Nanobody mutations against bacterial ribosomal protein bS20

A tyrosine set among arginines was the most distinctive residue of this largely helical site on bS20, a protein of the bacterial small ribosomal subunit. Structures were predicted and binding effects were judged by a model's score, with nothing measured.

Target sequence: MANHFSALKRARQTTKRTARNRANASRLRTQLRAFREALAKGDKAGAERIYRETASALDKAIQKGVLHENTAARYKSRLNVRLNGLK

Starting nanobody: QVQLVESGGGSVQPGESLRLSCQASGRISSINSMAWYRQAPGKQRELVARITSDGSTEYGDSAWGRFTISRDNTRNTVYLQMTSLNVEDTAVYYCNGLIKDRRYPFLEDEYWGRGTQVTVSS

Computed backbone of the complex, before any changes:
Amino acid sequence: MANHFSALKRARQTTKRTARNRANASRLRTQLRAFREALAKGDKAGAERIYRETASALDKAIQKGVLHENTAARYKSRLNVRLNGLK
Amino acid sequence: QVQLVESGGGSVQPGESLRLSCQASGRISSINSMAWYRQAPGKQRELVARITSDGSTEYGDSAWGRFTISRDNTRNTVYLQMTSLNVEDTAVYYCNGLIKDRRYPFLEDEYWGRGTQVTVSS
Repeated sequence: MANHFSALKRARQTTKRTARNRANASRLRTQLRAFREALAKGDKAGAERIYRETASALDKAIQKGVLHENTAARYKSRLNVRLNGLK
Repeated sequence: QVQLVESGGGSVQPGESLRLSCQASGRISSINSMAWYRQAPGKQRELVARITSDGSTEYGDSAWGRFTISRDNTRNTVYLQMTSLNVEDTAVYYCNGLIKDRRYPFLEDEYWGRGTQVTVSS
């Protein structure tokens, strides 16, 4: 009996979390693409600013459960290597 | 491990055409987009053309309706058909690929080829 009302509450909460996770994933993907464009252009100063925003977005994705910390670390490392390779 | 290999570059005279190819090989989960960039000496690398997995295309200003990107999904290959070439098109042309991450499909890993030289001179 109580399980019916609890199930409705959990379903509502699950729907909200799913929408929130999709939005967070979309923002992260857009941020990563913006950073990759800055790297491709070779604009080191712009890329350094965008890298800080991107690293923050990856850390927030960990905290929100969107992304495992090992995956975030791999992305930061690969992108930082590219950033440091700019002249 | 994904590798992108460009081919089809070379020396041509103004007004001639070239077709570049880029083949993706290795451990490919799914390709989200493939693109051509170019970099002339002393200039920034710039987008020439991009094709996404849904078939949508995007062209940089340098293409000016002269270049066409196309793809063969069965071979993970994209082509850049370049026509009406002029000396300003002289550059190293790089293939770029965004491949879906295996664990988090909303993420992408980026890969670059080593480039192929296109030289347009009379």

Numbering runs sequentially along each chain rather than by an antibody scheme. That tyrosine, target Tyr75, met Asp101, Leu107, Glu108 and Asp109 of the binder's CDR3 loop. Acidic CDR3 residues paired with target Arg33, Arg74, Arg78 and Arg82, while binder Tyr104 and Phe106 lay against a mostly nonpolar patch that included target Ala25, Val66 and Leu67. Each candidate carried binder mutations and was compared with the baseline, the best design up to that point.

1. Ile99Gln and Arg103Gln, both in CDR3, left computed binding about level, and the baseline stayed. Position 99 had no steady target contact with either side chain. Arg103 had rested against target His68, whereas the shorter, neutral glutamine only grazed Thr71. Binder Phe106 gained target Leu28 and binder Glu108 lost a backbone hydrogen bond to Arg36, changes that may have offset each other.

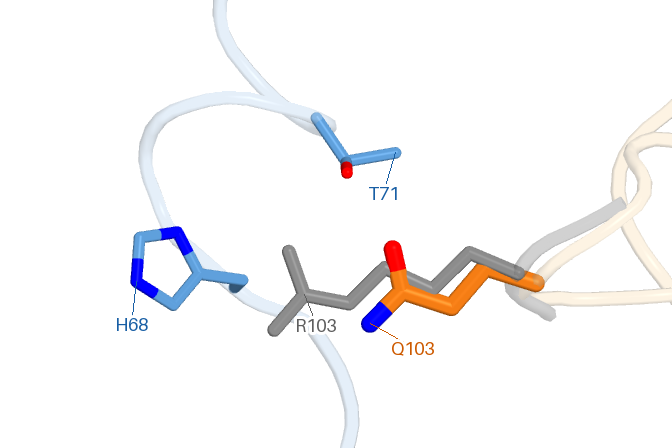
Arg103Gln near target His68 and Thr71, with the old side chain gray, the new one orange and target residues blue. Throughout, dashed lines are the polar contacts of just the one model drawn; only those that persist from model to model count as bonds in the text.

2. With Tyr104Phe and Glu108Tyr in CDR3, computed binding fell steeply, and the model could not place the binder reliably. Tyr104 had lain against target Leu67 and Thr71 and hydrogen-bonded to the His68 backbone. Glu108 had formed a salt bridge with target Arg33 and backbone hydrogen bonds to Arg36 and Tyr75. Losing an acid on so basic a surface was a plausible cause, though neither mutation was tested alone.

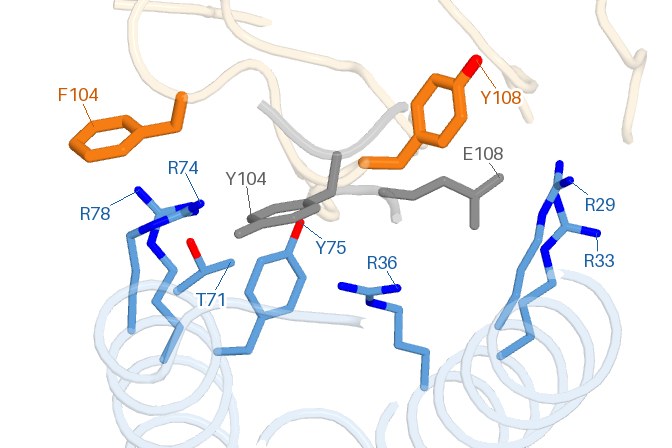
Tyr104Phe and Glu108Tyr laid onto the earlier pose, with target residues including Arg33, Arg36, Thr71 and Tyr75.

3. Phe106Val, in CDR3, outperformed the starting design in silico and became the baseline. The phenylalanine had touched target Ala25 and Val66; the valine kept Ala25 and settled against Leu28 and Arg29, while binder Tyr104 picked up Val66. Closer nonpolar packing may have outweighed the loss of binder Asp101's bonds to target Arg74 and Tyr75 and of Arg103's contact with His68.

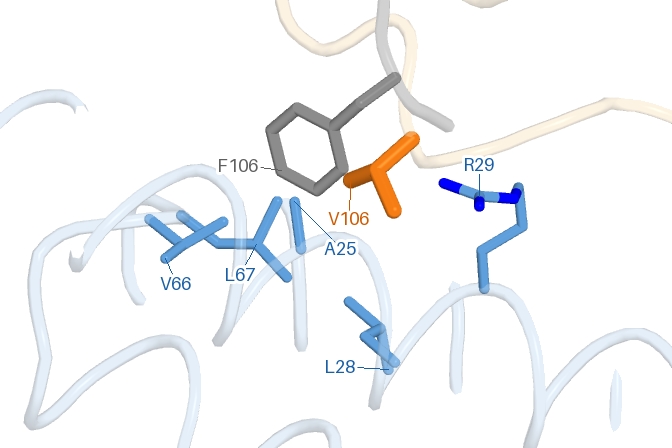
Phe106Val among target Ala25, Leu28, Arg29, Val66 and Leu67.

4. Arg103Gln on its own was inferior by the score and was not kept. Neither side chain held a steady contact with the target in this setting, so the contacts did not explain the decline.

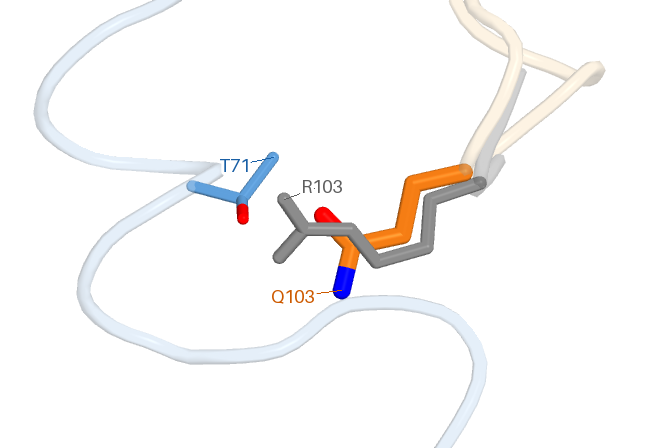
Arg103Gln near target Thr71.

5. Tyr104Ser made little difference to computed binding, leaving the baseline in place. The tyrosine had covered target Val66, Leu67, His68 and Thr71 and hydrogen-bonded to His68, whereas the small serine only brushed this patch. Binder Val106 traded packing against target Leu28 and Arg29 for Val66 and a backbone hydrogen bond to Arg29, and binder Glu108 gained one to Arg36. The ring thus appeared dispensable, perhaps because its neighbors compensated.

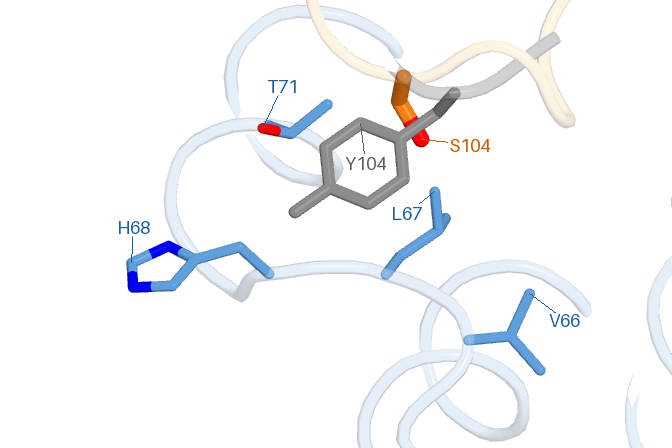
Tyr104Ser beside target Val66, Leu67, His68 and Thr71.

6. Computed binding went up when Ile99Gln and Tyr104Ser were combined, and both were carried forward. Ser104 again gave up the tyrosine's contacts, only skimming target Leu67 and Thr71, but binder Val106 now added Val66 and Leu67 to its existing partners. Since the serine alone had been neutral, Gln99 seemed to matter in this pairing. It made no steady target contact, so it may have acted through loop shape.

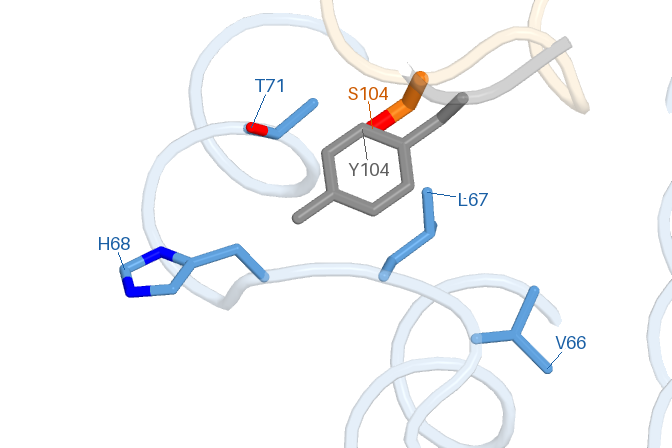
Tyr104Ser with target Val66, Leu67, His68 and Thr71.

7. Leu98Lys with Glu110Asn, near opposite ends of CDR3, underperformed badly in silico and gave no dependable pose. Both original residues had leaned on target Arg36, and Glu110 had also formed a salt bridge with Arg82. The pair added a positive charge and removed a negative one beside these arginines, which probably suited them poorly.

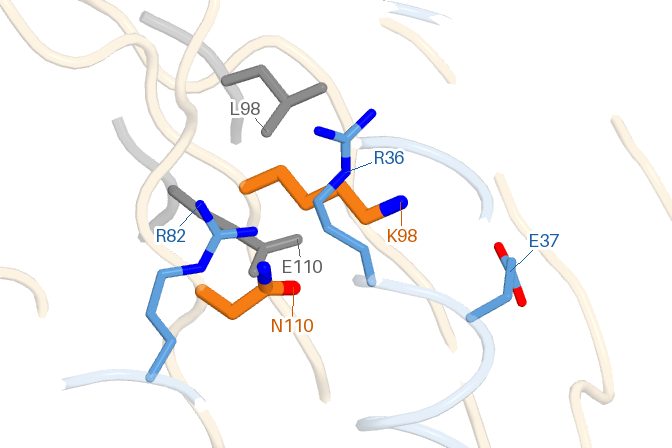
Leu98Lys and Glu110Asn near target Arg36, Glu37 and Arg82.

8. Leu98Ile and Val106Trp were far inferior by the score, with the binding mode left uncertain. Leu98 had touched target Arg36, and Val106 had nestled among Ala25, Leu28, Arg29, Val66 and Leu67. Earlier branching at 98 or the bulky indole at 106 could have disturbed the fit; the two effects could not be separated.

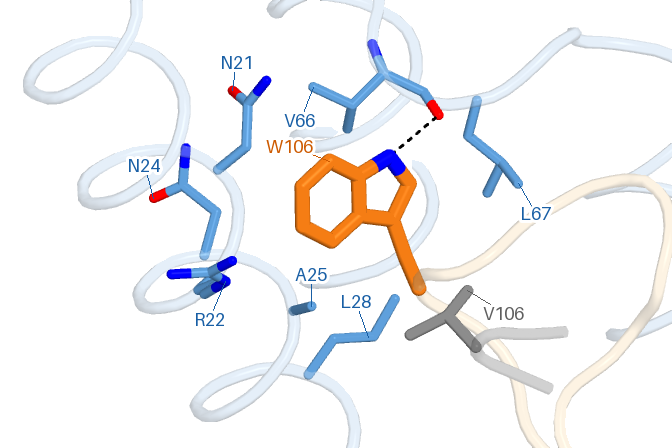
Val106Trp near target residues including Ala25, Leu28, Val66 and Leu67.

9. Glu110Trp scored about the same as the baseline and was not adopted. The salt bridge to target Arg82 disappeared, but the tryptophan lay against Arg36, Leu39, Leu79 and Arg82 and made a backbone hydrogen bond to Arg82. Broad packing apparently stood in for the charge pair.

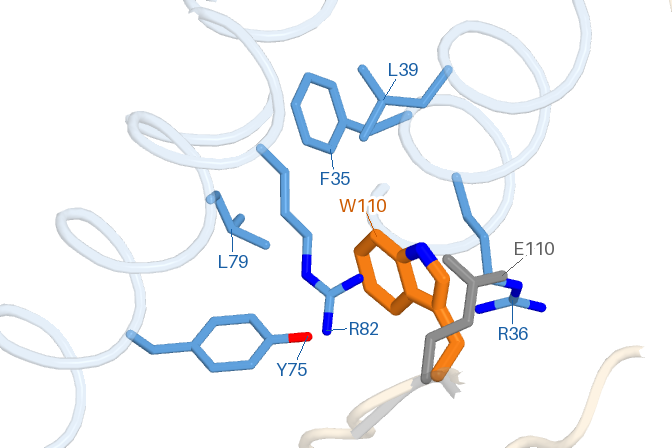
Glu110Trp with target residues including Arg36, Leu39, Leu79 and Arg82.

10. Arg103Gln together with Val106Tyr was superior by the score and became the baseline. Arg103 had by now been sitting near the like charge of target Arg74; the glutamine instead hydrogen-bonded to that arginine and packed against it and Thr71. Tyr106 touched only target Ala25 and Val66, giving up some of the valine's partners. Relief of repulsion was an attractive explanation, but the tyrosine's share was unknown, and the same glutamine had not helped in earlier settings.

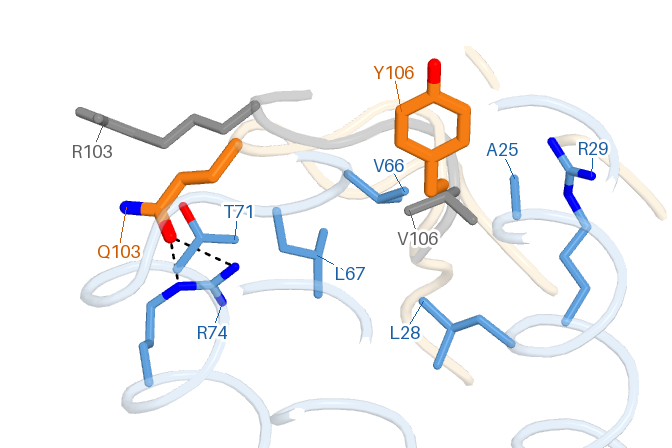
Arg103Gln and Val106Tyr with target residues including Ala25, Val66, Thr71 and Arg74.

11. Leu98Val and Tyr106Trp sent computed binding sharply down. The shorter valine scarcely reached target Arg36, and binder Gln103 lost its packing against Thr71 and Arg74. Trp106 added target Leu67 to Ala25 and Val66, and binder Arg50 in CDR2 gained a salt bridge with target Glu37. Those gains did not compensate, perhaps because the loop had shifted.

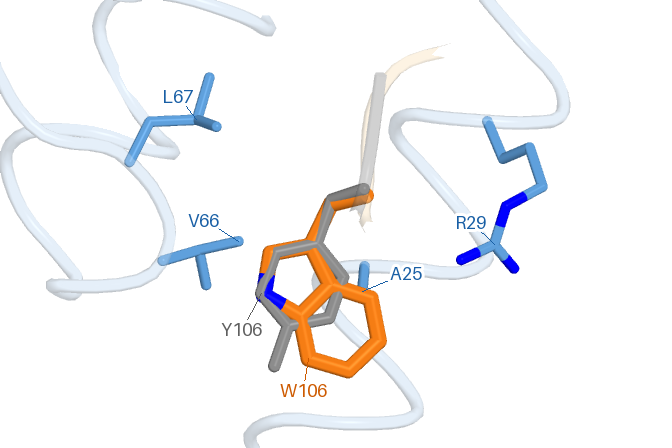
Tyr106Trp beside target Ala25, Arg29, Val66 and Leu67.

12. Ile28Leu, in the binder's CDR1, left the score essentially unchanged and was not retained. Neither isomer made steady contact with the target, consistent with a conservative swap outside the interface.

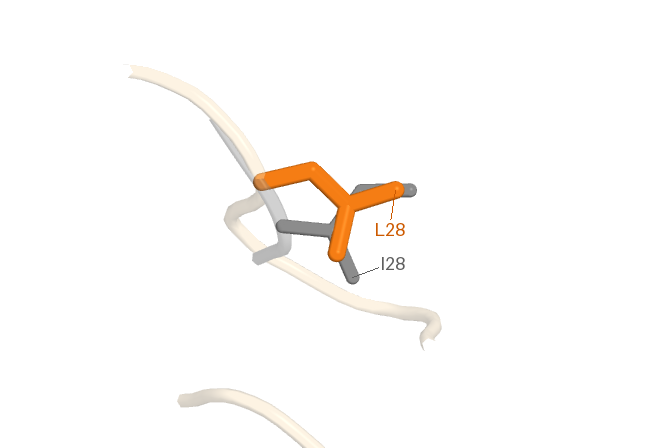
Ile28Leu, with no target residue close enough to be drawn.

13. Leu107Pro and Glu110Ser, both in CDR3, underperformed by a wide margin in silico, and no trustworthy complex emerged. Leu107 had packed against target Leu67 and Tyr75, while Glu110 had touched Arg36 and paired with Arg82. Proline would shorten the hydrophobic contact and constrain the backbone, and serine would supply neither charge nor broad packing. Either could have contributed.

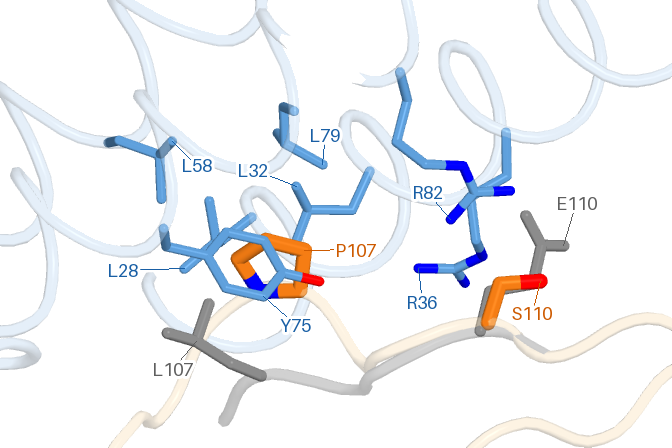
Leu107Pro and Glu110Ser laid onto the earlier pose, with target residues including Leu32, Arg36, Tyr75 and Arg82.

14. For Leu98Ile with Tyr106Leu, computed binding dropped a long way. Ile98 still touched target Arg36, and Leu106 kept Ala25 and Val66 while adding target Leu28. As in candidate 11, however, binder Gln103 no longer packed against Thr71 and Arg74. The mutated residues' own contacts did not account for the loss, which hinted at a change in loop position.

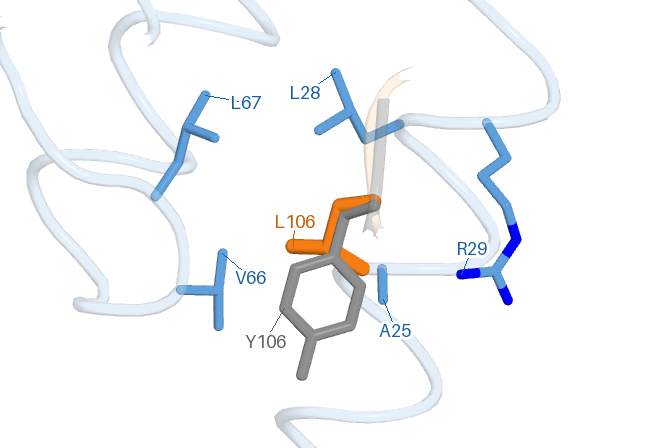
Tyr106Leu among target Ala25, Leu28, Arg29, Val66 and Leu67.

15. Glu58Tyr in the binder's CDR2 and Gln103Gly in CDR3 proved much inferior by the score, without a convincing pose. Binder Glu58 had formed a salt bridge with target Arg33, and Gln103 had engaged Thr71 and Arg74. Removing polar partners for two arginines at once was the likely cost, and glycine may also have loosened the loop.

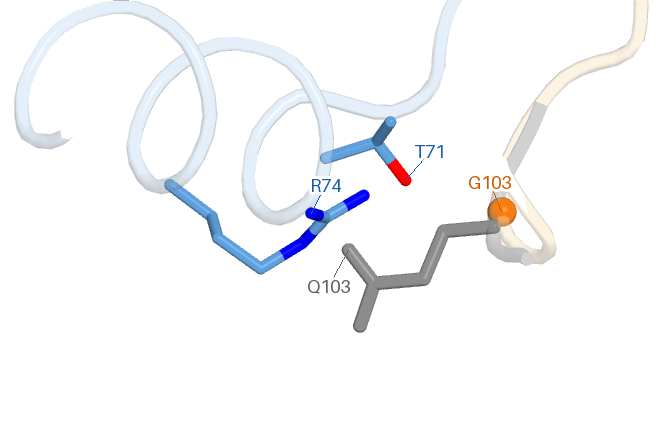
Gln103Gly near target Thr71 and Arg74.

16. Leu98Met and Ser104Tyr lowered computed binding greatly. Methionine kept the contact with target Arg36, and the restored tyrosine regained its packing against Leu67 and Thr71 and its hydrogen bond to the His68 backbone. Binder Tyr106 and Asp109 also gained packing. However, binder Gln103 lost Thr71 and its hydrogen bond to Arg74, and framework Tyr37 lost its hydrogen bond to target Glu37. The ring may have displaced Gln103, or the methionine may have shifted the loop.

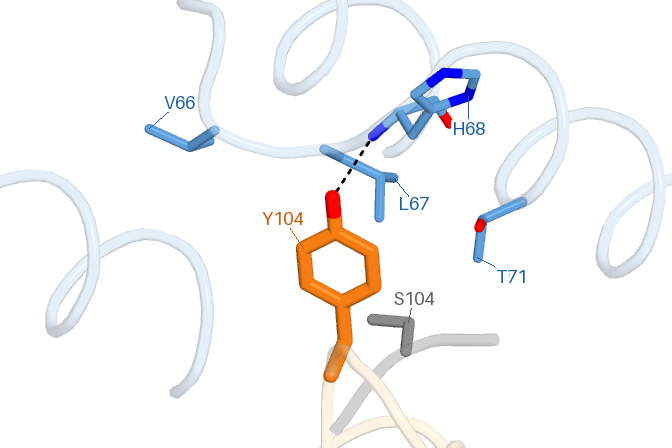
Ser104Tyr beside target Val66, Leu67, His68 and Thr71.

17. Leu107Tyr alone underperformed severely in silico, and the model found no reliable placement. The leucine had fitted against target Leu67 and Tyr75, a spot probably too snug for a longer ring with a polar tip. This single mutation directly showed how sensitive the prediction was to position 107.

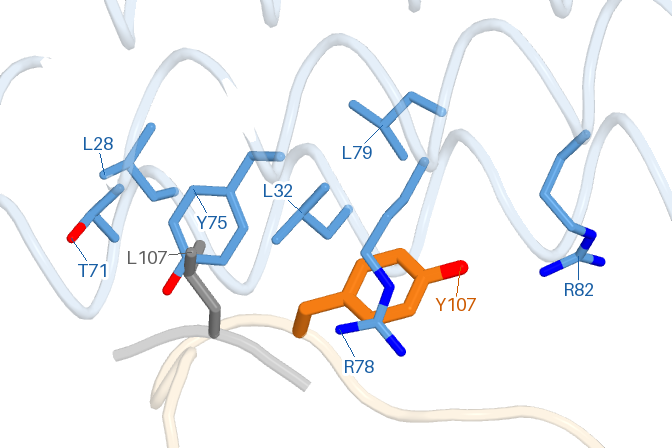
Leu107Tyr with target residues including Leu28, Leu32, Tyr75 and Leu79.

18. Leu98Glu and Tyr106Asp were far inferior by the score and left the pose unresolved. Acids replaced the leucine against target Arg36 and the tyrosine against Ala25 and Val66. Although the target was basic, these positions had supplied packing, and a carboxylate would be costly to bury on a nonpolar patch.

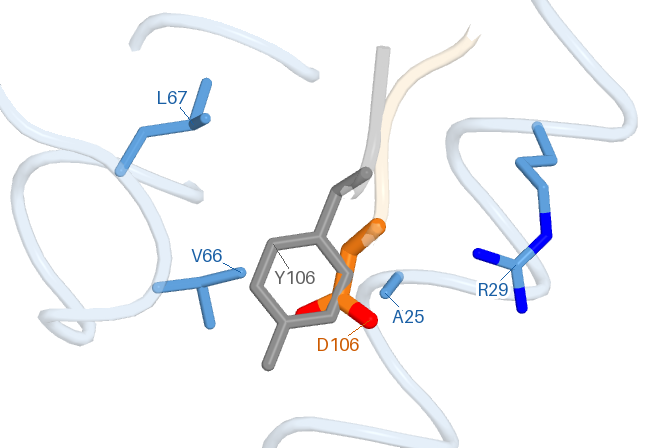
Tyr106Asp near target Ala25, Arg29, Val66 and Leu67.

19. With Ser104Thr and Leu107Val, computed binding went down heavily, and no credible pose was obtained. Ser104 had only brushed target Leu67 and Thr71, whereas Leu107 had packed against Leu67 and Tyr75. Valine's shorter reach was the likelier cause given the other results at 107, though threonine was not tested separately.

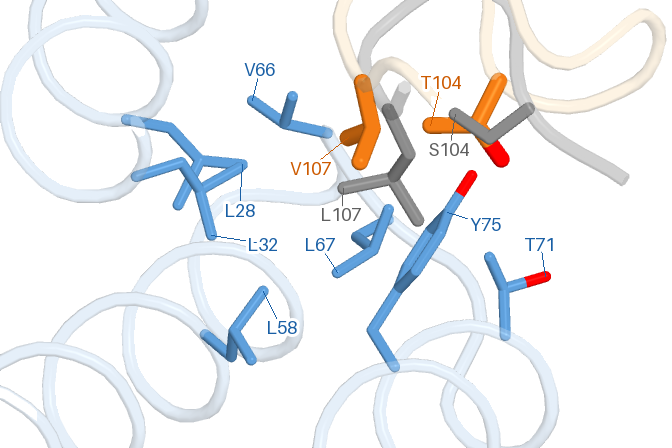
Ser104Thr and Leu107Val with target residues including Leu32, Leu67, Thr71 and Tyr75.

Candidate 10 was the best overall, with a confidently predicted interface and computed binding far above the start. It differed from the starting nanobody by Ile99Gln, Arg103Gln, Tyr104Ser and Phe106Tyr.

Final sequence: QVQLVESGGGSVQPGESLRLSCQASGRISSINSMAWYRQAPGKQRELVARITSDGSTEYGDSAWGRFTISRDNTRNTVYLQMTSLNVEDTAVYYCNGLQKDRQSPYLEDEYWGRGTQVTVSS

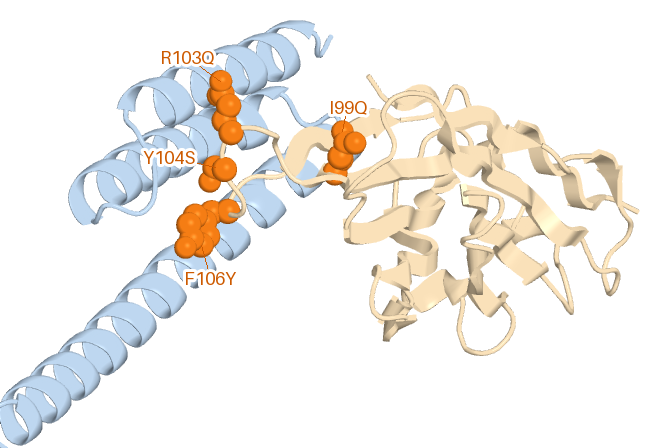
The final complex, with the target pale blue, the binder pale orange and side chains that differ from the start as orange spheres.

The predictions favored a hydrophobic CDR3 contact surrounded by partners for the target's arginines. Binder Leu107, against target Leu67 and Tyr75, tolerated none of the replacements tried. Leucine also looked safest at 98, against target Arg36: every candidate altering it fared far worse, although each carried a second mutation. Position 106 did well with valine or tyrosine on the patch around target Ala25 and Val66. In the final setting, a neutral hydrogen-bonding glutamine at 103 suited target Arg74, and a small serine sufficed at 104.

Acids carried much of the remaining modelled interface: binder Glu58 with target Arg33, Asp101 with Arg74 and Arg78, Glu108 with Arg36, Asp109 with Arg78, and Glu110 with Arg82. Tryptophan could substitute at 110, without gain. The binder's framework added Tyr37 against target Glu37, Gln44 against Lys41, and Arg45 and Trp112 against Ala40. On balance, the predictions argued against reshaping positions 98 and 107, putting positive charge beside the arginines, placing acids on nonpolar packing sites, and removing a salt bridge without supplying packing in its place.